# Mutating a minibinder against nucleoside 2-deoxyribosyltransferase

The target is nucleoside 2-deoxyribosyltransferase from a Lachnospiraceae bacterium.

Target sequence: MKIYLAGSCGSDKRTIMQCIAKHLRKLGHEVYCPFELKIENAWDYPQEVWAQMVFNADLKALNEADLMVMITPGRVSTAGTNWEQGYAYARCKPIIVFQYTREAVSLMTYCGCTNFYNMDCGDVDNSPEGLAARIALLVKHCLSTDTVKMPTSLVLT

Starting binder: QEPIDMTASQLARLLREMAEIPKDAPPSGDDADAGISPRAARFIEKMVEIIGISDDQVEAAREFFRQGKTINEYLIYLLDQ

Predicted complex (target, then binder):
């Protein structure tokens, strides 16, 4: 499948996203990661021009995707990630959301997806490799089994 | 080894309940769990409870954990088949 892998970029989150992509590619999927995008001669362009190039590349990949996989802490998701979710939803794409904290989540994020899972594992290994393996295993089973949303705390935003 | 057949709901519940297994879980009193960490033995019990894995699959999981491997290493093994 063509998978669009979305999520907030922080130092630890980028490593987690790279590990998820590695596992999904090993399963035979084509994975688009926005943070892997390279624009040749990017510093030769005005900011507005390269921003449009990035947006167009991401949107093309999202249009071509069979599935969106979204990683979020919850309330503190970035505006870009939430925009991509709304677009994927409007395009009738299946959307699997993985929350890795116990923070309350936007009702738009929770209702606007096909599957919702909370991956906060308490004292269990939260290394990028461990978290990514659990997420990849759930994606594998979502593609071949029933869809489910785990209960979570919601906010009206 | 026979693949473990499970739904996304069963797997999600298993992973959620795995997080509730204490690092200092008491030792198993079951002789069949000899050489398996208490946490790994509790994880196998959760697989039986939630998924309903067969006796052959239970023993295969025990043999995996007798190698001293972690639960995360087992999940990677399941991911690879």
């Amino acid at each position: 499948m063509k998978i669009y892998l979305a999520g907030s970029c922080g130092s630890d989150k980028r490593t987690i996203m790279q590990c998820i992509a590695k596992h999904l590619r090993k399963l035979g999927h084509e994975v688009y990661c926005p943070f892997e995008l390279k624009i040749e001669n990017a510093w030769d362009y005005p900011q507005e021009v390269w921003a449009q190039m990035v947006f167009n590349a991401d949107l093309k990949a999202l249009n071509e995707a069979d599935l969106m996989v979204m990683i979020t802490p919850g309330r503190v998701s970035t505006a870009g990630t939430n925009w991509e979710q709304g677009y994927a939803y409007a395009r009738c794409k299946p959307i699997i959301v993985f929350q890795y904290t116990r923070e309350a989540v936007s009702l738009m994020t929770y209702c606007g997806c096909t599957n919702f899972y909370n991956m906060d594992c308490g004292d269990v290994d939260n290394s990028p490799e461990g978290l990514a393996a659990r997420i990849a295993l759930l994606v594998k089973h979502c593609l071949s089994t029933d869809t489910v949303k785990m209960p979570t705390s919601l906010v009206l935003t | 080894q026979e693949p473990i057949d499970m739904t996304a709901s069963q797997l999600a519940r298993l992973l959620r309940e795995m997080a509730e297994i204490p690092k200092d879980a008491p030792p198993s009193g079951d002789d069949a769990d000899a050489g398996i960490s208490p946490r790994a033995a509790r994880f196998i019990e959760k697989m039986v409870e939630i998924i309903g894995i067969s006796d052959d699959q239970v023993e295969a999981a025990r043999e995996f954990f007798r190698q001293g491997k972690t639960i995360n290493e087992y999940l990677i093994y399941l991911l690879d088949q």

Every structure and binding outcome here comes from computation rather than experiment.

## Design 1: Ile4→Val/Ala19→Lys/Leu79→Ser

In the starting binder, our first baseline, Ile4 grazes the target's His141 and Ala19 rests on its Cys121. Leu79, in helix 4, packs against target His23, Ala133, Ala136 and Leu137.

This variant's predicted grip is far looser than before. No reliable bound arrangement emerges. Serine probably cannot replace leucine's nonpolar bulk, but any of the mutations could contribute.

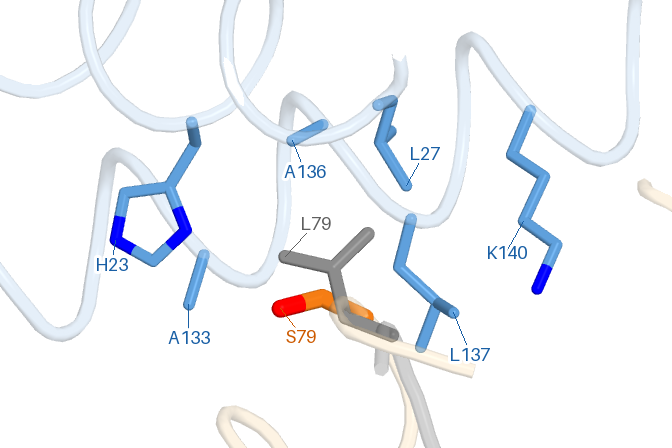
Leu79→Ser near target His23, Ala133, Ala136 and Leu137, with the old side chain gray, the new one orange and target residues blue. These views use one predicted model apiece and draw its polar contacts as dashes; some don't hold up in repeat predictions, and the text doesn't count them.

## Design 2: Leu11→Phe/Arg16→Ala/Arg39→Asp

The binder's Leu11, in helix 1, lies against target Leu137, Leu138 and His141. Its Arg16 touches target Met150, and its Arg39, in helix 2, brushes target Asp123 and Val124.

There is reason to expect much weaker binding. The model cannot place this variant with confidence. Phenylalanine may crowd the target's leucines, and the new aspartate may repel its Asp123.

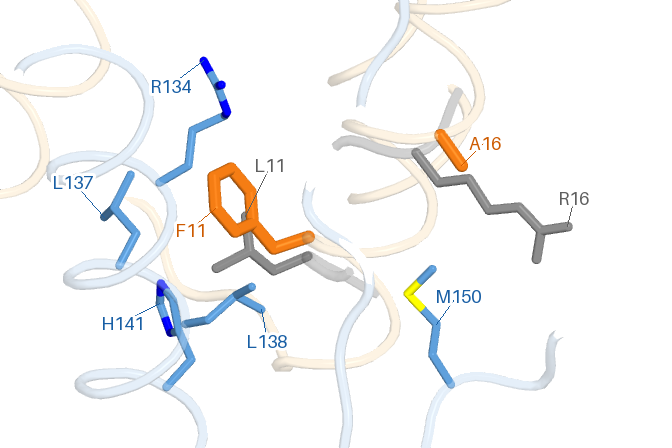
Leu11→Phe and Arg16→Ala near target Leu137, Leu138, His141 and Met150.

## Design 3: Ala12→Asp

Ala12, in the binder's helix 1, packs against target Tyr117.

The mutation yields a binder predicted to grip more firmly, and it becomes the baseline. Asp12 still touches that tyrosine. Elsewhere, binder Arg39 gains a salt bridge to target Asp123, while the binder loses Arg16's contact with target Met150 and Asn72's hydrogen bond to target Arg134. The benefit may be indirect, through a shift in how the binder sits.

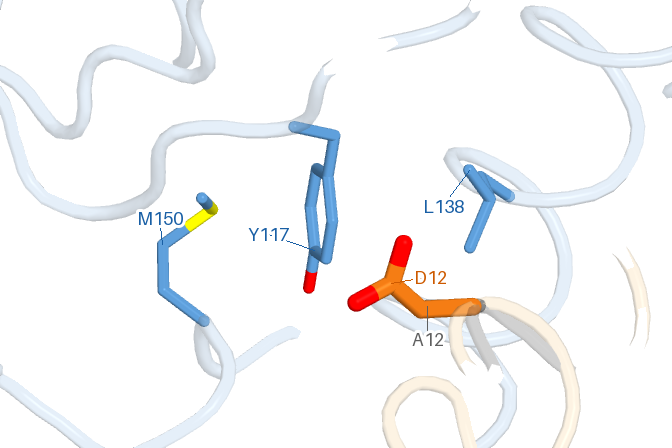
Ala12→Asp near target Tyr117, Leu138 and Met150.

## Design 4: Met18→Gln/Arg39→Asn/Leu75→Phe

Binder Met18 and Arg39 both touch target Val124, and Arg39 pairs with target Asp123. Binder Leu75 lies against target Arg134 and Leu137.

These changes are predicted to hurt binding. Gln18 keeps the valine contact, but Asn39 makes no lasting contact and Phe75 retains only target Arg134. Trading a long, positive side chain for a short, neutral one removes the salt bridge, plausibly part of the cost.

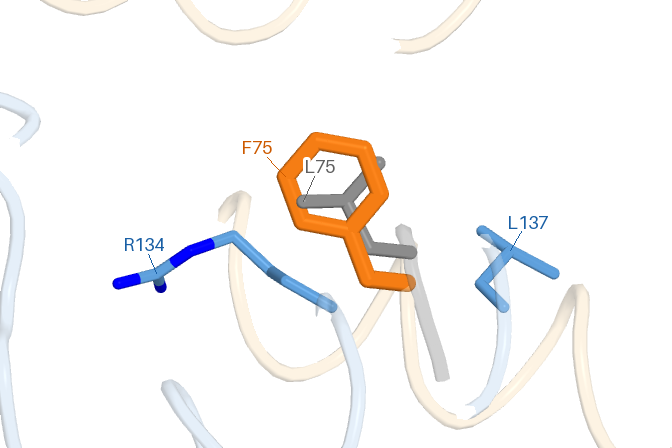
Leu75→Phe beside target Arg134 and Leu137.

## Design 5: Leu15→Ala/Leu78→His/Asp80→Leu

Binder Leu15 packs against target Arg134 and Leu138. In helix 4, Leu78 touches target Leu137 and hydrogen-bonds through the backbone with target Lys140, while Asp80 forms a salt bridge with target Lys26.

The modelled grip is much looser than the baseline's, with no dependable docking. Giving up two leucines and a charge pair together probably removes too much, though their shares cannot be separated.

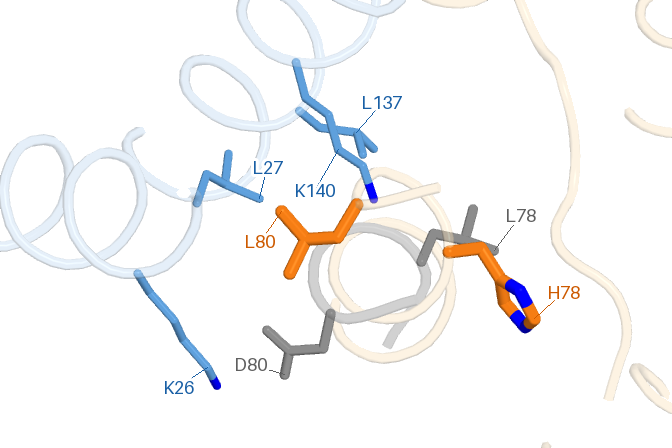
Asp80→Leu and Leu78→His, overlaid on the earlier design's pose, near target Lys26, Leu137 and Lys140.

## Design 6: Asn72→Asp

Asn72, in the binder's helix 4, rests on target Asp125 and hydrogen-bonds to it.

We can expect this mutation to weaken binding. Asp72 touches target Gly130 and gains a salt bridge to target Arg134, but loses the Asp125 bond. Aspartate normally cannot donate a hydrogen bond and repels other carboxylates, which may outweigh the new charge pair.

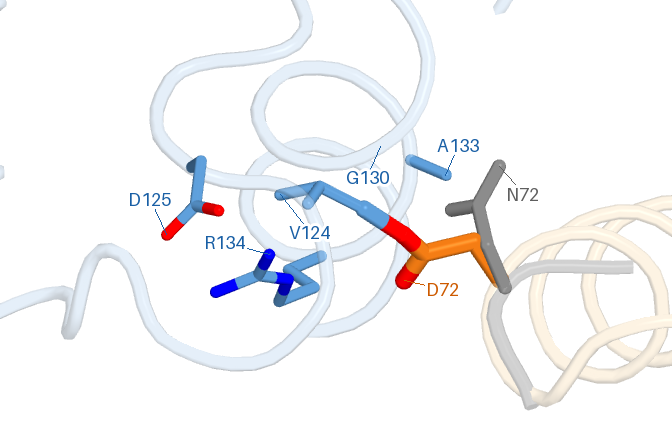
Asn72→Asp near target Asp125, Gly130 and Arg134.

## Design 7: Asn72→Ser

The baseline still has Asn72, hydrogen-bonded to target Asp125.

Serine yields a firmer predicted grip, and this design becomes the baseline. Ser72 keeps both the bond and the packing, and binder Arg16 regains target Met150. A small, neutral hydroxyl may satisfy the aspartate while letting the helix sit more comfortably.

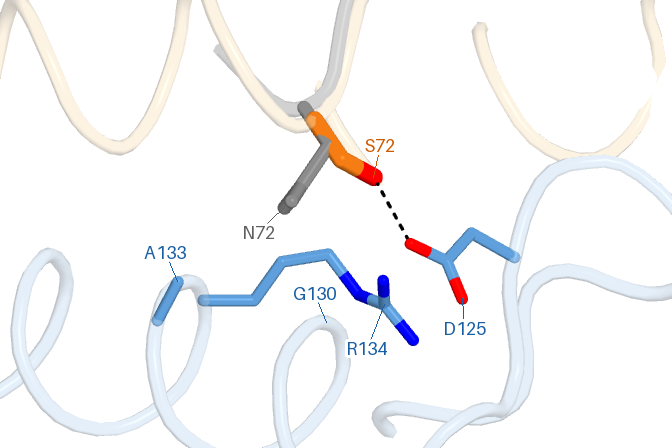
Asn72→Ser near target Asp125, Gly130 and Arg134.

## Design 8: Ala19→Gly

The methyl group of Ala19, in the binder's helix 1, rests on target Cys121.

The change is predicted to hurt binding badly. Gly19 only skims the target loop from Cys121 to Val124, and binder Leu11, Leu15 and Met18 each lose a contact. Glycine removes the methyl and favors helices less, so it may loosen this whole stretch.

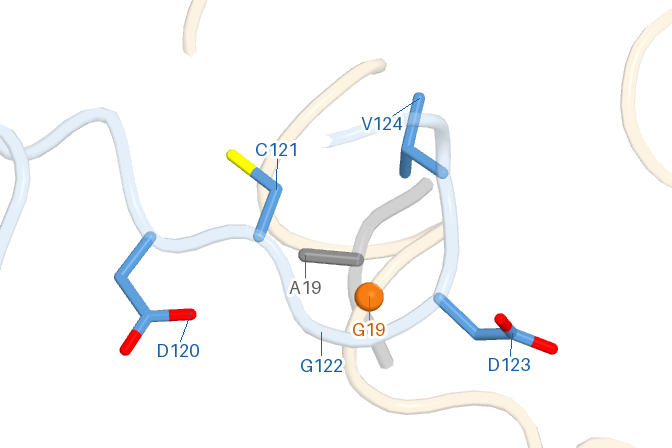
Ala19→Gly beside target Cys121, Gly122, Asp123 and Val124.

## Design 9: Met18→Leu/Ala60→Glu/Ile76→Lys

Binder Met18 touches target Cys121 and Val124, and binder Ile76 touches target Ala133. Ala60, in helix 3, has no consistent partner on the target.

The variant's computed grip is looser than before. Leu18 keeps only the valine, Glu60 stays uninvolved, and Lys76 just brushes target His23 and Glu129. Branched leucine may follow the target loop less well than flexible methionine, but that mutation is not isolated here.

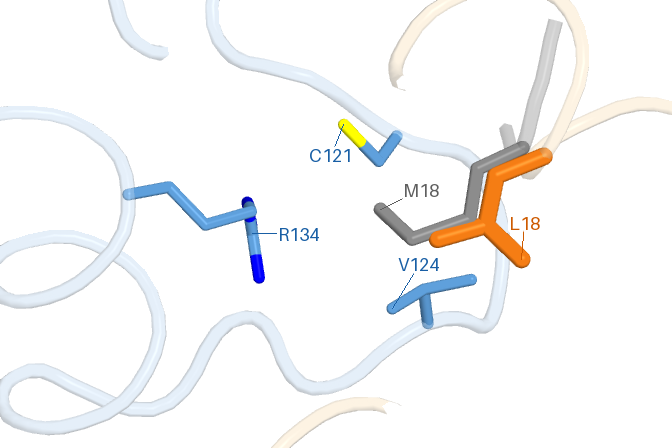
Met18→Leu near target Cys121, Val124 and Arg134.

## Design 10: Leu15→Tyr/Ile76→Lys/Tyr77→Ser

Binder Leu15 sits against target Arg134 and Leu138, and binder Ile76 against target Ala133. Tyr77, also in helix 4, makes no lasting target contact.

There is reason to expect stronger binding, and all three mutations enter the baseline. Tyr15 keeps leucine's partners, adds target Met119 and hydrogen-bonds to the backbone of target Arg134. Lys76 packs against target His23 and Ala133, while Ser77 stays uninvolved. Tyrosine's broad ring and polar tip offer an attractive explanation, though the credit belongs to the set.

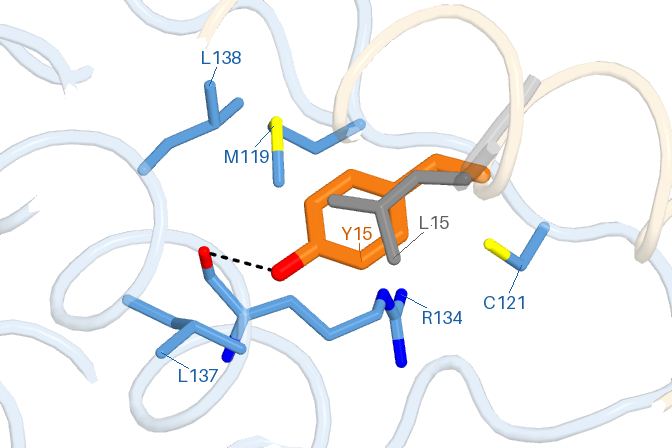
Leu15→Tyr among target Met119, Arg134 and Leu138.

## Design 11: Thr7→Ile

Thr7, in the binder loop preceding helix 1, packs against target Thr145.

Isoleucine yields a binder modelled to grip far less firmly. Ile7 loses that contact and only grazes target His141 and Asp146. The contacts hardly explain so large a drop. Threonine often caps the start of a helix with its hydroxyl, a possible role that isoleucine cannot fill.

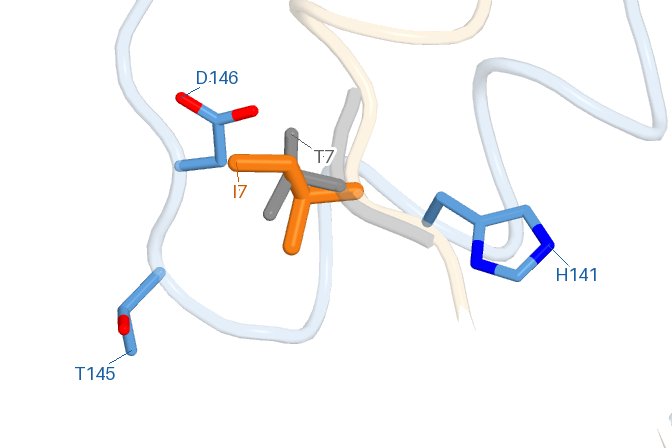
Thr7→Ile near target His141, Thr145 and Asp146.

## Design 12: Ala19→Asn/Ser72→Asp/Leu79→Gln

Binder Ala19 touches target Cys121, and Ser72 bonds to target Asp125. Leu79 nestles among target His23, Ala133, Ala136 and Leu137.

These changes are predicted to hurt binding severely, and no convincing complex forms. Aspartate at binder position 72 was already unfavorable alone, and polar amides at two nonpolar contacts probably add to the damage.

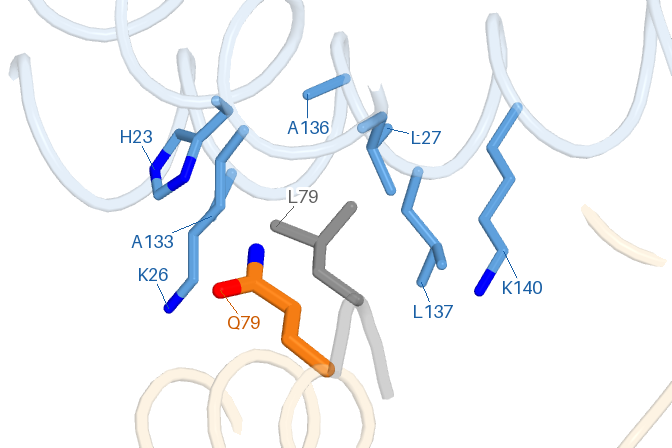
Leu79→Gln, overlaid on the earlier design's pose, near target His23, Ala133, Ala136 and Leu137.

## Design 13: Ser72→Ile

The binder's Ser72 both touches and hydrogen-bonds to target Asp125.

This variant's predicted grip is looser than the baseline's. Ile72 packs against target Asp125 and Arg134 but cannot supply the hydrogen bond. With asparagine, aspartate and serine also compared, this position appears to reward a neutral donor over extra bulk or negative charge.

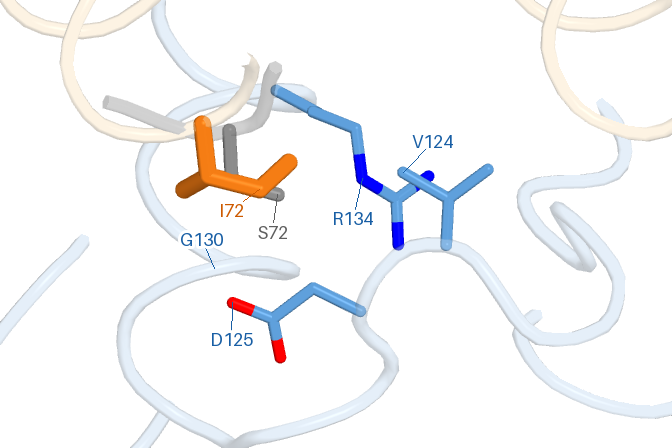
Ser72→Ile beside target Asp125 and Arg134.

## Design 14: Ala8→Gln/Leu75→Met/Asp80→Glu

Ala8, early in the binder's helix 1, lies against target His141 and Cys142. Binder Leu75 touches target Arg134, and Asp80 pairs with target Lys26.

Binding is expected to be much weaker, and the binder's placement becomes uncertain. Methionine and glutamate broadly preserve the old chemistry, so glutamine crowding an alanine-sized space is a reasonable but unproven suspect.

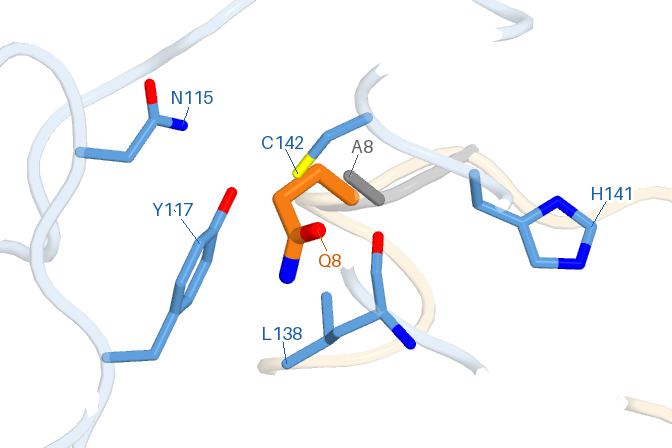
Ala8→Gln, overlaid on the earlier design's pose, near target His141 and Cys142.

## Design 15: Tyr15→Glu

Binder Tyr15 packs against target Met119, Arg134 and Leu138, and bonds to that arginine's backbone.

Glutamate yields a far weaker predicted grip, with no trustworthy bound structure. The nearby arginine might seem to invite an acid, but the site probably needs nonpolar surface, which both leucine and tyrosine provide. Burying a charge there would be costly.

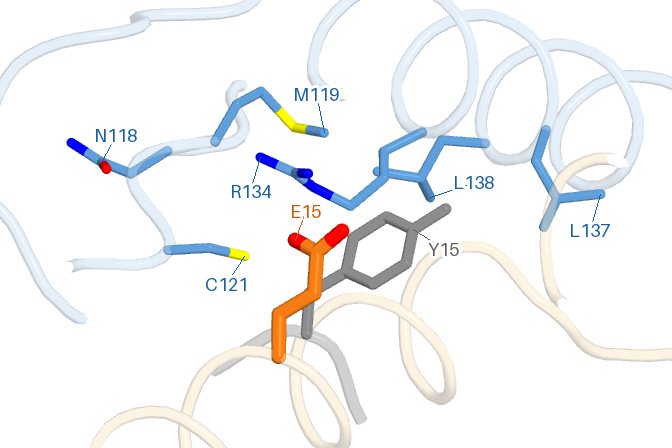
Tyr15→Glu, overlaid on the earlier design's pose, among target Met119, Arg134 and Leu138.

## Design 16: Asp12→Ala

Binder Asp12 rests on target Tyr117, and this mutation restores the starting residue.

The change is computed to hurt binding greatly. Ala12 still touches the tyrosine, but binder Arg39 loses target Asp123 and Val124. As in design 3, the salt bridge accompanies Asp12, suggesting an indirect effect that the local contact does not explain.

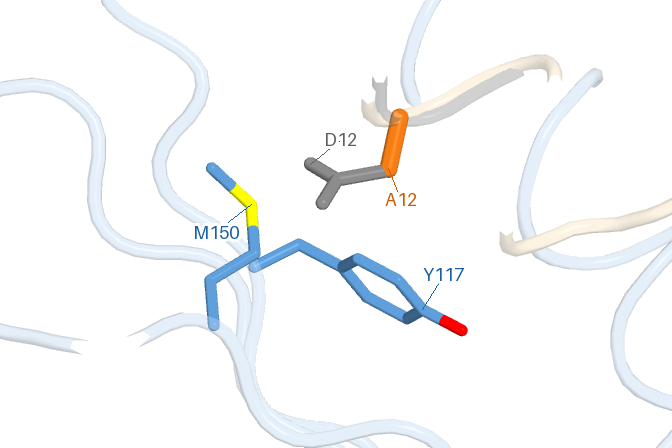
Asp12→Ala near target Tyr117 and Met150.

## Design 17: Leu11→Phe/Arg39→Lys/Leu75→Ala

Binder Leu11 packs against target Leu137 and Leu138, Arg39 engages target Asp123 and Val124, and Leu75 touches target Arg134.

The predicted grip is much looser than before, and the model settles on no clear complex. Both designs containing Phe11 fare this way, hinting at crowding. However, both also replace binder Arg39, and here Ala75 removes packing surface too.

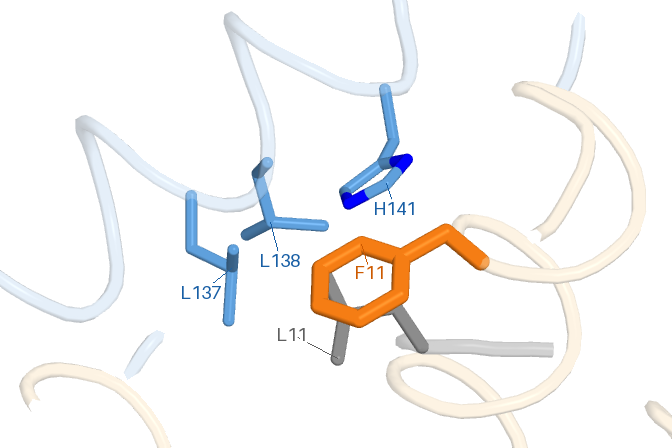
Leu11→Phe near target Leu137, Leu138 and His141.

## Design 18: Leu79→Asn

Binder Leu79 fills a largely nonpolar patch formed by target His23, Ala133, Ala136 and Leu137.

There is reason to expect far weaker binding. Asn79 hydrogen-bonds to the backbone of target Ala133 and Leu137 but packs only against the leucine. These bonds apparently cannot repay the lost hydrophobic contact, consistent with the designs carrying serine or glutamine here.

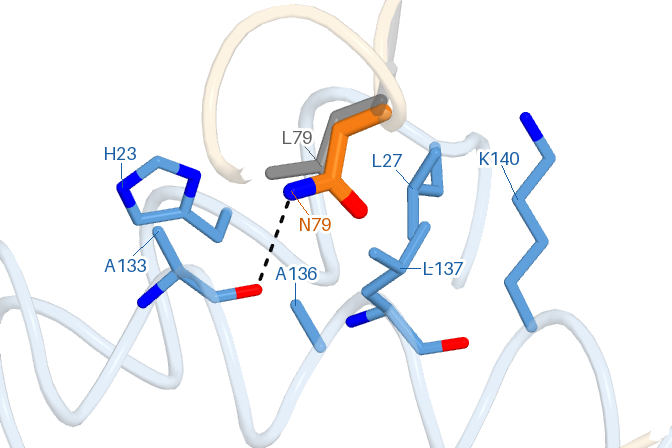
Leu79→Asn near target His23, Ala133, Ala136 and Leu137.

## Design 19: Leu11→Ile/Tyr15→Phe/Ser77→Tyr

Binder Leu11 touches target Leu137 and Leu138. Tyr15 packs against target Met119, Arg134 and Leu138 and bonds to the arginine's backbone, while Ser77 has no steady partner.

The mutations yield a binder predicted to grip less firmly. Ile11 adds target His141 and Phe15 adds target Cys121, while Tyr77 stays uninvolved. However, the hydrogen bond disappears with the hydroxyl, and binder Leu78 loses target Leu137 and Lys140. The hydroxyl may matter, though this design cannot isolate it.

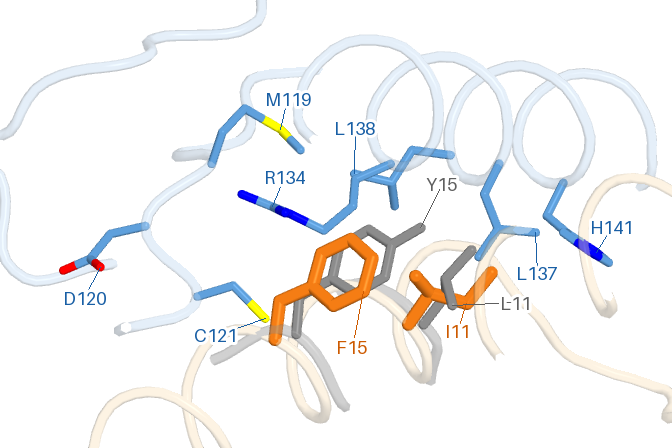
Tyr15→Phe and Leu11→Ile near target Met119, Cys121, Arg134, Leu138 and His141.

## What this target wants from a binder

The best overall is design 10, carrying Ala12→Asp/Leu15→Tyr/Asn72→Ser/Ile76→Lys/Tyr77→Ser. It is predicted to bind far better than the starting binder, with a confidently modelled interface.

Final binder: QEPIDMTASQLDRLYREMAEIPKDAPPSGDDADAGISPRAARFIEKMVEIIGISDDQVEAAREFFRQGKTISEYLKSLLDQ

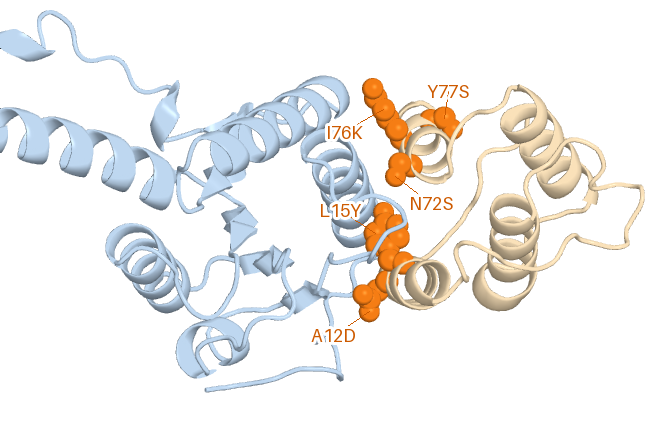
The whole final complex, with the target pale blue, the binder pale orange and the side chains that differ from the start as orange spheres.

The predictions favor a nonpolar core, supplied by binder helices 1 and 4, against the target helix bearing Ala133, Arg134, Leu137 and Leu138. Binder position 79 suits leucine, and position 15 suits a large, uncharged side chain, with tyrosine in the best design. Leucines at binder positions 11, 75 and 78 and alanine at 8 complete the packing, although these were only varied in combinations.

Around that core, the predictions favor the binder's Ala19 against target Cys121, Thr7 against target Thr145, Asp12 beside target Tyr117, and a small hydrogen-bond donor, Ser72, facing target Asp125. The best design also keeps salt bridges from binder Arg39 to target Asp123 and from binder Asp80 to target Lys26.

On the binder, they argue against polar replacements at 79, an acid at 15 or 72, glycine at 19, isoleucine at 7 or 72, and alanine at 12. A new hydrogen bond or salt bridge is no guarantee of better predicted binding when it displaces a well-matched contact.